Design review of a nanobody against a Sphingobium EthD domain-containing protein

The site on this EthD domain-containing protein from Sphingobium posed a problem of mixed chemistry. Its helices and strands placed methionine, leucine and valine close to glutamines and charged side chains, so a binder had to cover nonpolar surface without stranding polar groups away from water.

The target sequence: MKKMIVFLKKKKGMSFEDFRDHYENVHVPLCGERIGHLIQDFRRYYPQNLNNLYHGRPDADASYDDGTSYDAIAVYTIKSEEALAELVRIGQDVEFQRLITQDEERFCDRAATREGVADEFTGLGING

The starting binder, a nanobody of 112 residues: EVQLVESGGGLVQAGGSLRLSCVASGINFNIDSIAWYRQPPGNERDWVATIWFDVKVPADSVKGRFTVSRDNAKNTLYLQMNSLEPEDTATYYCWDYRRNIWGQGTLVTVSS

Computed backbone of the complex, before any changes:
Amino acid sequence: MKKMIVFLKKKKGMSFEDFRDHYENVHVPLCGERIGHLIQDFRRYYPQNLNNLYHGRPDADASYDDGTSYDAIAVYTIKSEEALAELVRIGQDVEFQRLITQDEERFCDRAATREGVADEFTGLGING
Amino acid sequence: EVQLVESGGGLVQAGGSLRLSCVASGINFNIDSIAWYRQPPGNERDWVATIWFDVKVPADSVKGRFTVSRDNAKNTLYLQMNSLEPEDTATYYCWDYRRNIWGQGTLVTVSS
Repeated sequence: MKKMIVFLKKKKGMSFEDFRDHYENVHVPLCGERIGHLIQDFRRYYPQNLNNLYHGRPDADASYDDGTSYDAIAVYTIKSEEALAELVRIGQDVEFQRLITQDEERFCDRAATREGVADEFTGLGING
Repeated sequence: EVQLVESGGGLVQAGGSLRLSCVASGINFNIDSIAWYRQPPGNERDWVATIWFDVKVPADSVKGRFTVSRDNAKNTLYLQMNSLEPEDTATYYCWDYRRNIWGQGTLVTVSS
């Protein structure tokens, strides 16, 4: 199964709470009505208190910000290759693109938001 | 100003092969929003294939015969067409569906 991964950055000037509320209560249902039948699983994560690895080291630069902090991470699974083809076809529909883009502009920094395909690995590497 | 230019069309016998190119010029941009479409004579434009984050997604009608690929360094999208049939006769377009920009098209004619 193909996993999609989205790293969302909130709209500049928007509070985190307003961003999360819009994503959960407006954008997610909007997409779900149109493509939810193609999706196996859809998880949203809202990172909080992200720190550099090994935060608290004496030489850590707490002021360093390379612009890669994200306000949400979404992971969804497309049901099948047939569902993927249909999702791509729907994504090319002009009216769908307009609807989704207009809503994204209300809560998300689209220029800083990134998306891609991911391979998923699971388990702990111990016996079954 | 972004422009899309298709090339590689021509006359080919049934069972033959062609490779089409779609070059984005003017401004460097992400070609991940560009898809191949075709318009058979007297018909609407139909989706052919898209490459979506390195996932190649062909329409059912061309699955197994057409392969989409890209070269990001050249801002070029390719369509490799194999086992061509007369029903594949069409003007082939690339389309940036985020900007709603079409190329001028390249004609493919498949004869028996």

Nothing was measured experimentally, and all structures and binding effects were computed. Numbering is sequential along each chain and follows no antibody scheme. Each candidate was made from, and compared with, the best design so far, called the parent.

The first candidate changed tryptophan 95 to tyrosine in the binder's CDR3 loop, where the indole lay against target Gln92 and Val94. In the computational screen, this was predicted to weaken binding. No reliable pose emerged, but the smaller ring may have covered the helix less well.

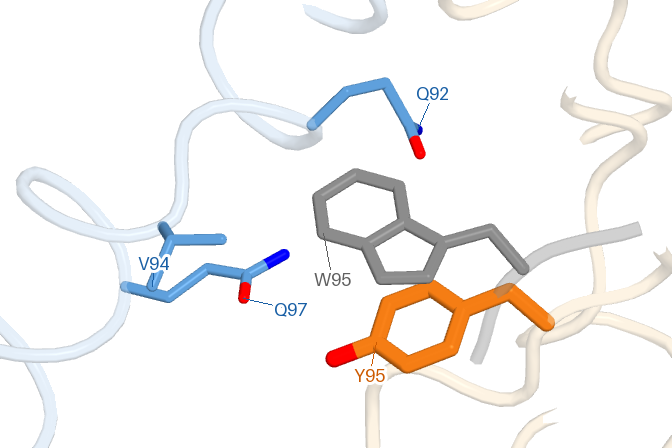
Tryptophan 95 to tyrosine, with the old side chain in gray, the new in orange, and target Gln92, Val94 and Gln97 in blue. The close-ups each come from a single predicted structure, whose polar contacts are dashed; a bond that most other predictions lack is treated as absent in the text.

In CDR2, threonine 50 to leucine was paired with phenylalanine 53 to tyrosine. Thr50 had touched target Val88 and hydrogen-bonded to Gln92, while Phe53 rested on target Met4, Glu115, Gly116 and Val117. The variant was predicted to bind worse, and its placement was uncertain. Either the hydroxyl removed at 50 or the one added at 53 could have been responsible.

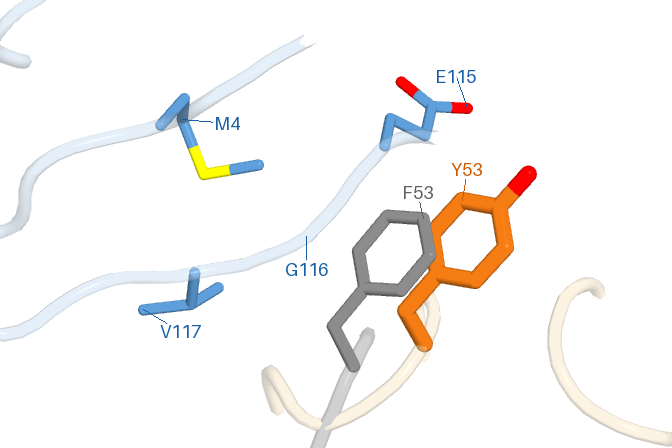
Phenylalanine 53 to tyrosine, laid onto the parent's pose beside target Met4, Glu115, Gly116 and Val117.

Arginine 98 to serine replaced a CDR3 residue that formed a salt bridge with target Glu115. Once it was introduced, the modelled interaction weakened. There was no dependable pose to inspect, though a short, neutral serine could not have kept the charge pairing.

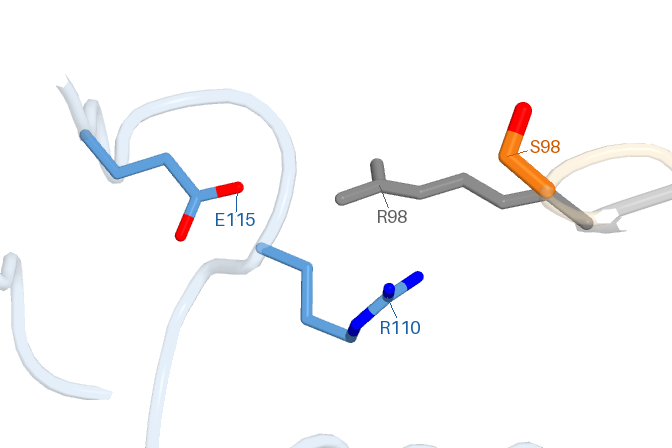
Binder arginine 98 to serine, with target Arg110 and Glu115.

The next candidate combined threonine 50 to proline, proline 58 to valine and arginine 98 to leucine. Thr50 had met target Val88 and Gln92, binder Arg98 had paired with Glu115, and Pro58 in CDR2 had no steady partner. Binding was expected to be far weaker than the parent's. The complex could not be modelled with confidence; proline may have distorted CDR2, compounding the loss of charge.

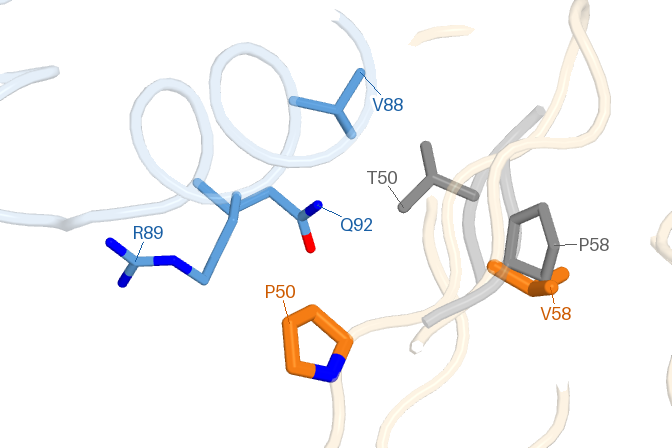
Threonine 50 to proline and proline 58 to valine, laid onto the parent's pose near target Val88, Arg89 and Gln92.

Alanine 35 to valine, in CDR1, came with tyrosine 97 to asparagine and arginine 98 to leucine. Ala35 had grazed target Gln92, Tyr97 had leaned on it, and binder Arg98 had bridged to Glu115. The screen predicted much weaker binding and gave no trustworthy pose. Removing a ring and a charge together from CDR3 was a plausible cause.

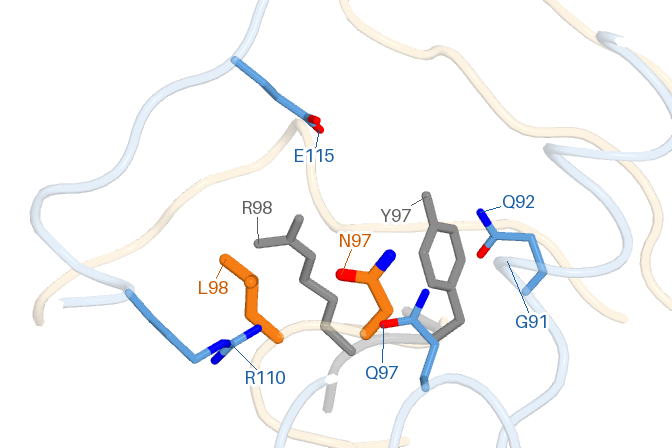
Tyrosine 97 to asparagine and arginine 98 to leucine, with target Gly91, Gln92, Gln97, Arg110 and Glu115.

Valine 55 to tryptophan altered a CDR2 residue that touched target Val117. This variant was predicted to bind better and became the parent. Trp55 kept that contact and also reached target Met4, Ile78 and Leu84. The broad indole probably buried nonpolar surface between strand and helix that valine was too short to cover.

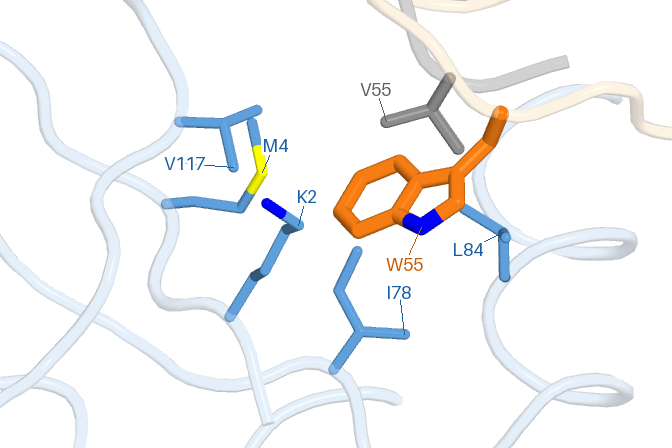
Valine 55 to tryptophan, with target Lys2, Met4, Ile78, Leu84 and Val117.

Threonine 50 to tryptophan was then joined by valine 57 to threonine. Thr50 had engaged target Val88 and Gln92, and Val57 had sat against target Leu84, Ala85 and Val88. With both in place, the computed interaction weakened sharply, leaving no convincing pose. Crowding at 50 or a hydroxyl facing nonpolar surface at 57 might have explained it.

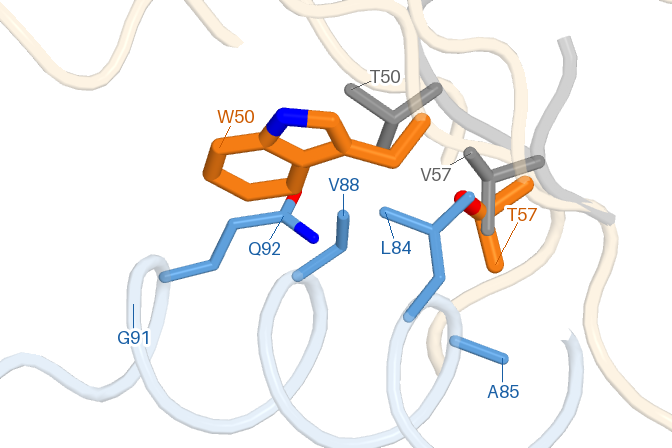
Threonine 50 to tryptophan and valine 57 to threonine, laid onto the parent's pose by target Leu84, Ala85, Val88, Gly91 and Gln92.

Tyrosine 97 to glycine changed the CDR3 residue lying against target Gln92. Binding was expected to be far weaker than the parent's. The pose was unresolved, but glycine would have removed the ring's packing surface and may also have loosened the loop.

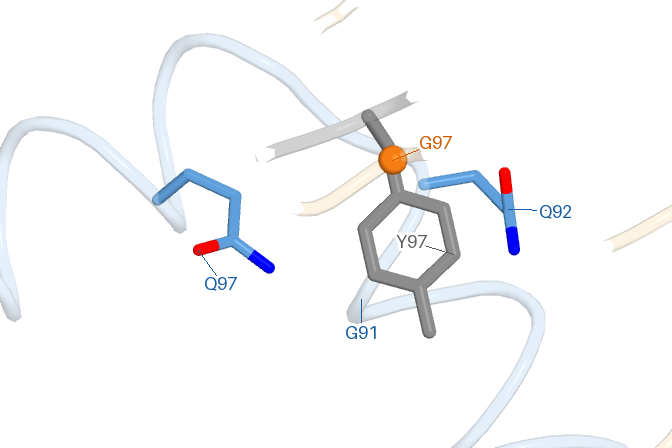
Tyrosine 97 to glycine, with target Gly91, Gln92 and Gln97.

Aspartate 32 to asparagine, in CDR1, accompanied asparagine 100 to tryptophan, in CDR3. Neither original residue had touched the target consistently. In the screen, the pair was predicted to strengthen binding greatly, and both were carried forward. Trp100 lay along target Gln97, Arg98 and Thr101 and hydrogen-bonded to Thr101, while Asn32 still had no steady partner. Elsewhere, binder Tyr37 settled against target Gln92 and Tyr97 against Gly91, as binder Thr50 and Trp95 let go of Gln92 and Val57 of Leu84. An indole can both cover the carbon stems of polar side chains and donate a hydrogen bond, which would suit this helix, although neither mutation was tested alone.

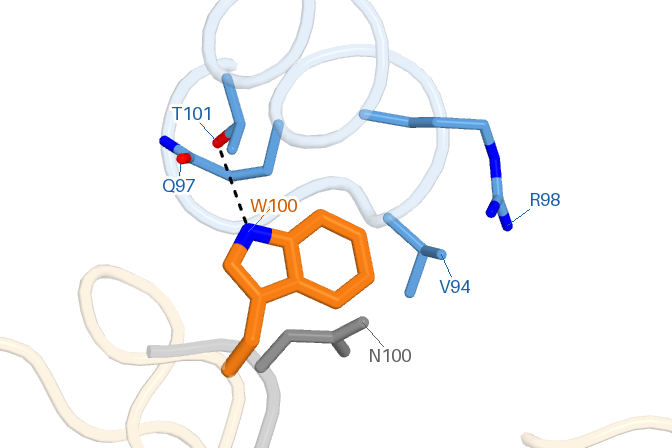
Asparagine 100 to tryptophan, with the earlier binder laid onto the candidate's pose beside target Val94, Gln97, Arg98 and Thr101.

Tyrosine 97 to phenylalanine took the hydroxyl off a ring that now touched target Gly91, Gln92 and Gln97. The variant was predicted to bind worse. Phe97 only brushed the glutamines, and binder Tyr37, Trp52 and Val57 lost some helix packing, although Trp47 gained contact with target Val88 and Thr50 regained its bond to Gln92. In this parent, the hydroxyl may have helped seat the ring.

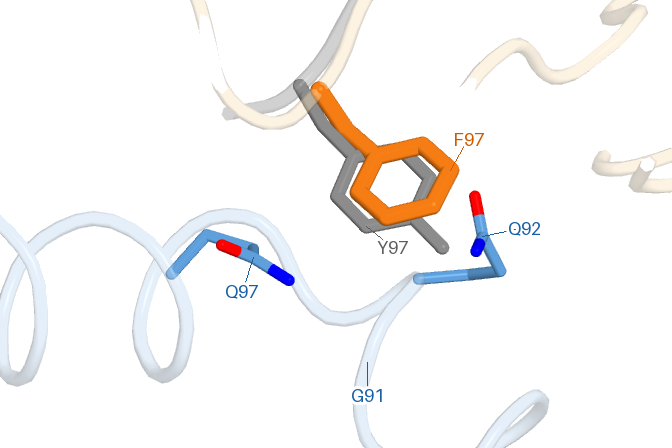
Tyrosine 97 to phenylalanine, with target Gly91, Gln92 and Gln97.

Serine 33 to asparagine was tried together with tyrosine 97 to phenylalanine. Ser33, in CDR1, had skimmed target Glu115, and Tyr97 had rested on Gly91, Gln92 and Gln97. Once both were introduced, the modelled interaction weakened. Asn33 remained marginal, Phe97 kept only Gln97, and binder Arg98 lost a hydrogen bond to target Gln97 and packing against Glu115. Asparagine apparently offered nothing to offset the ring change.

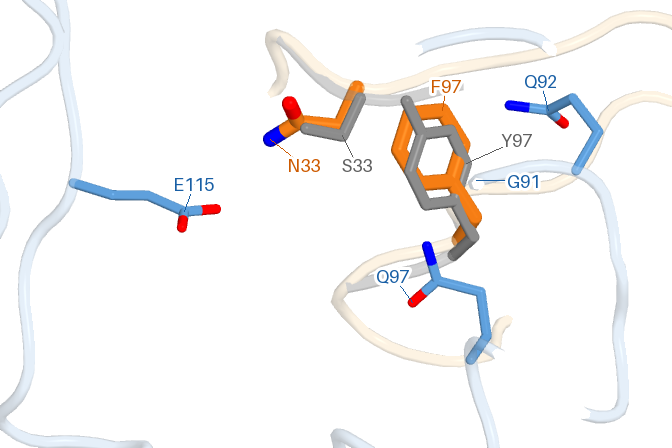
Tyrosine 97 to phenylalanine and serine 33 to asparagine, with target Gly91, Gln92, Gln97 and Glu115.

Another candidate changed tryptophan 55 to aspartate and tryptophan 100 to glycine. Trp55 had covered target Met4, Leu84 and Val117, and Trp100 had covered target Gln97, Arg98 and Thr101. Expected binding was weaker than the parent's. Asp55 kept Leu84 and formed a salt bridge with target Lys2, but sat near the like charge of target Glu81; Gly100 made no lasting contact. The new ion pair seemingly could not repay the loss of both indoles.

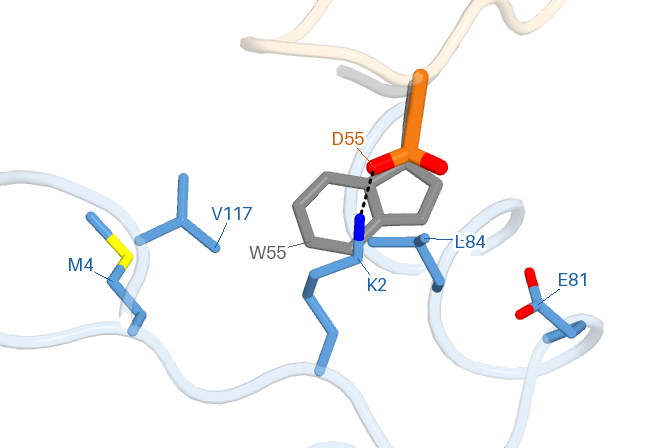
Tryptophan 55 to aspartate, with target Lys2, Met4, Glu81, Leu84 and Val117.

Serine 33 to asparagine returned alongside arginine 99 to serine. Ser33 had just reached target Glu115, and Arg99, in CDR3, had no regular contact. The screen predicted much weaker binding. Neither new residue gained a partner, while binder Trp95 lost target Val94, Tyr97 lost Gly91, and binder Arg98 lost its bond to Gln97. Contacts at the mutated positions did not explain so large an effect.

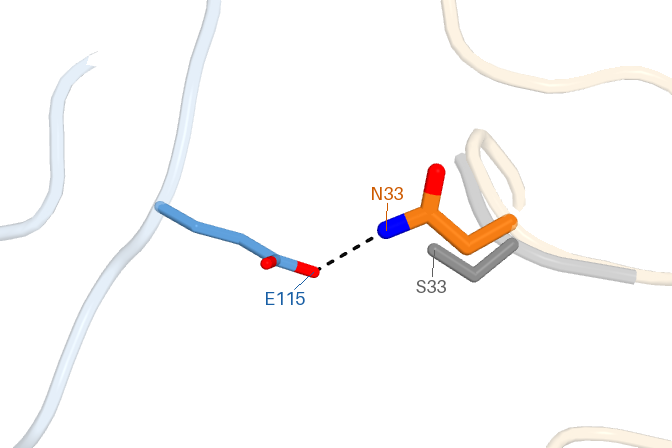
Serine 33 to asparagine, with target Glu115.

Alanine 35 to isoleucine was combined with proline 58 to tyrosine. Ala35 had lightly met target Gln92, and Pro58 had no stable contact. The variant was predicted to bind far worse. Ile35 pressed against Gln92 and Tyr58 found no partner, while binder Tyr37, Trp52 and Tyr97 lost packing on target Gln92, Val88 and Gly91, respectively. Isoleucine may have crowded its neighbours, or the proline may have been holding CDR2 in shape.

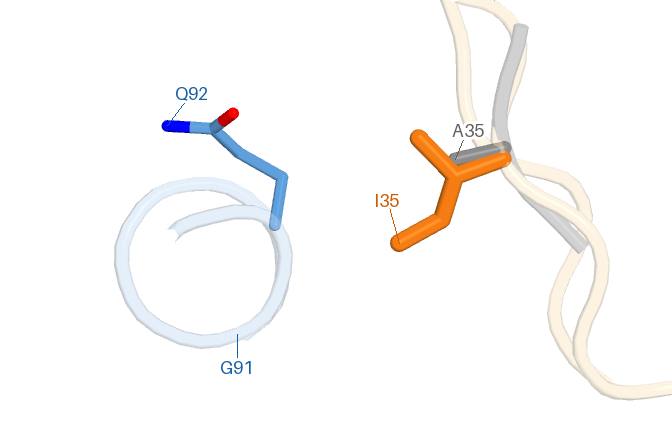
Alanine 35 to isoleucine, with target Gly91 and Gln92.

Alanine 35 to isoleucine was next grouped with lysine 56 to leucine and tyrosine 97 to phenylalanine. Ala35 had grazed target Gln92, Lys56 in CDR2 had no steady partner, and Tyr97 had touched target Gly91, Gln92 and Gln97. With these introduced, the computed interaction strengthened, and this candidate became the parent. Ile35 lay against Gln92 and Phe97 against Gln97, while Leu56 stayed unengaged. Binder Trp47 gained target Val88 as Trp52 lost it, Trp55 gained Ile78, and Tyr37 gave up contacts with Gln92. Since Phe97 alone had been unfavorable, the larger residue at 35 and the smaller ring at 97 may have accommodated each other, though a contribution from Leu56 could not be excluded.

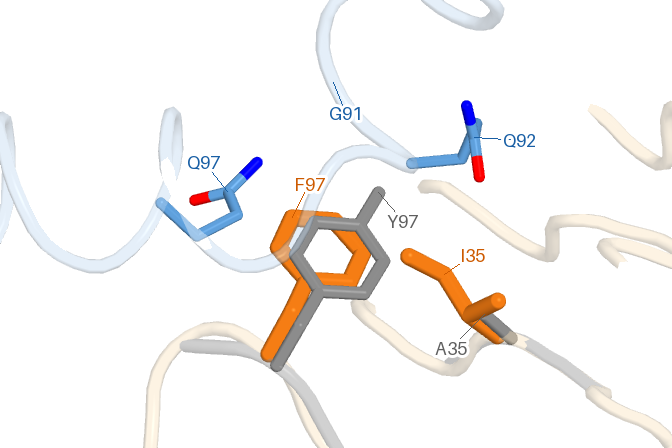
Tyrosine 97 to phenylalanine and alanine 35 to isoleucine, with target Gly91, Gln92 and Gln97.

Phenylalanine 53 to leucine replaced the ring over target Met4, Glu115, Gly116 and Val117. Binding was expected to be about on par with that of the parent, which was retained. Leu53 kept all those contacts except Glu115, suggesting that this strand surface needed nonpolar bulk more than aromaticity.

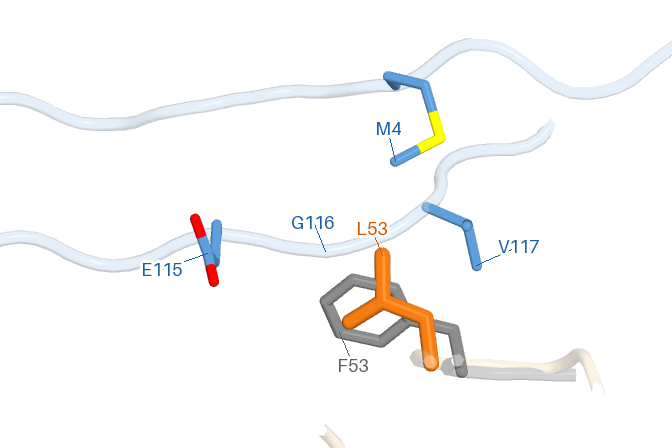
Phenylalanine 53 to leucine, with target Met4, Glu115, Gly116 and Val117.

Phenylalanine 97 to leucine exchanged the ring resting on target Gln97. In the screen, it was predicted to weaken binding. Leu97 touched target Gln92, Val94 and Gln97, but binder Tyr37, Trp55 and Trp95 lost Val94, Ile78 and Gln97, respectively. A flat ring perhaps supported the surrounding side chains better than a branched one did.

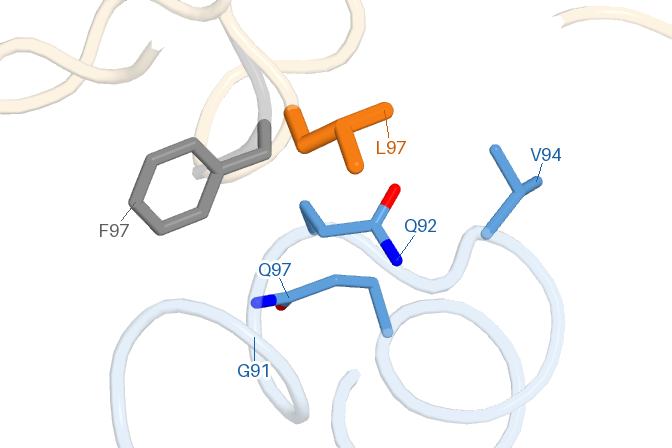
Phenylalanine 97 to leucine, with target Gly91, Gln92, Val94 and Gln97.

Aspartate 54 to glutamate came with phenylalanine 97 to tyrosine and arginine 98 to phenylalanine. Asp54, in CDR2, had paired with target Lys2, and Phe97 had touched Gln97. Binder Arg98 had formed salt bridges with target Glu104 and Glu115 and a backbone hydrogen bond with the like-charged Arg110. The variant was predicted to bind far worse. Glu54 kept the Lys2 bridge, Tyr97 shifted to target Val88, and Phe98 retained only packing on Glu115. Losing the arginine's charge was a likely cause, but tyrosine may also have fitted poorly with binder Ile35.

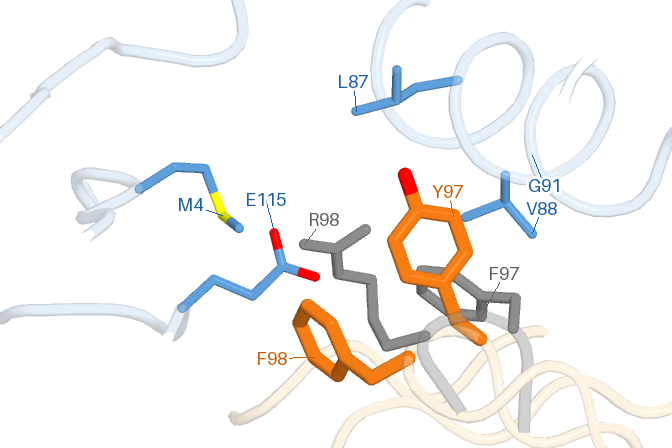
Arginine 98 to phenylalanine and phenylalanine 97 to tyrosine, with the earlier binder laid onto the candidate's pose near target Met4, Leu87, Val88, Gly91 and Glu115.

Isoleucine 35 to serine changed the CDR1 side chain lying against target Gln92. Once it was introduced, the modelled interaction weakened greatly. Binder Ser35, Tyr37 and Thr50 all gained hydrogen bonds to Gln92, while Tyr37 lost target Val94. Those bonds probably did little more than replace bonds to water, and did not make up for the space isoleucine had filled.

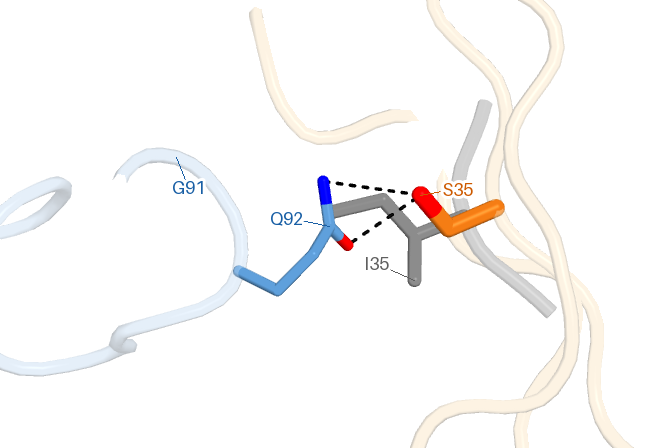
Isoleucine 35 to serine, with target Gly91 and Gln92.

The best design overall carried aspartate 32 to asparagine, alanine 35 to isoleucine, valine 55 to tryptophan, lysine 56 to leucine, tyrosine 97 to phenylalanine and asparagine 100 to tryptophan. It was predicted to bind far better than the starting nanobody, with a confidently modelled interface.

Its sequence: EVQLVESGGGLVQAGGSLRLSCVASGINFNINSIIWYRQPPGNERDWVATIWFDWLVPADSVKGRFTVSRDNAKNTLYLQMNSLEPEDTATYYCWDFRRWIWGQGTLVTVSS

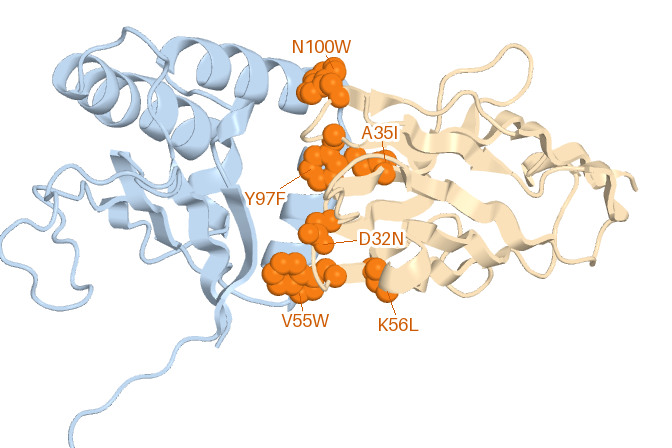
The whole final complex, with the target in pale blue, the binder in pale orange and the side chains that differ from the start as orange spheres.

The predictions favored broad nonpolar cover from CDR2, with Trp52 and Trp55 over target Met4, Ile78 and Leu84, and phenylalanine or leucine at 53 on the adjoining strands. Along the target helix from Val88 to Thr101, they favored a binder with Trp95, an aromatic ring at 97 and, in the company of Asn32, Trp100. Tyrosine was preferred at 97 with Ala35, but the best combination set Phe97 with Leu56 and a space-filling Ile35 against target Gln92. Binder Tyr37, Trp47, Thr50 and Val57 completed that face. Charges were matched by binder Arg98 against target Glu104 and Glu115, and by binder Asp54 against target Lys2.

The predictions disfavored shrinking the tryptophans at 55, 95 and 100, removing the ring at 97 or the charge at 98, and trading packing at 35 for hydrogen bonds. Every candidate that altered binder Ser33, Thr50 or Pro58 also fared worse, though always with other mutations present, so the case for preserving those residues was less certain.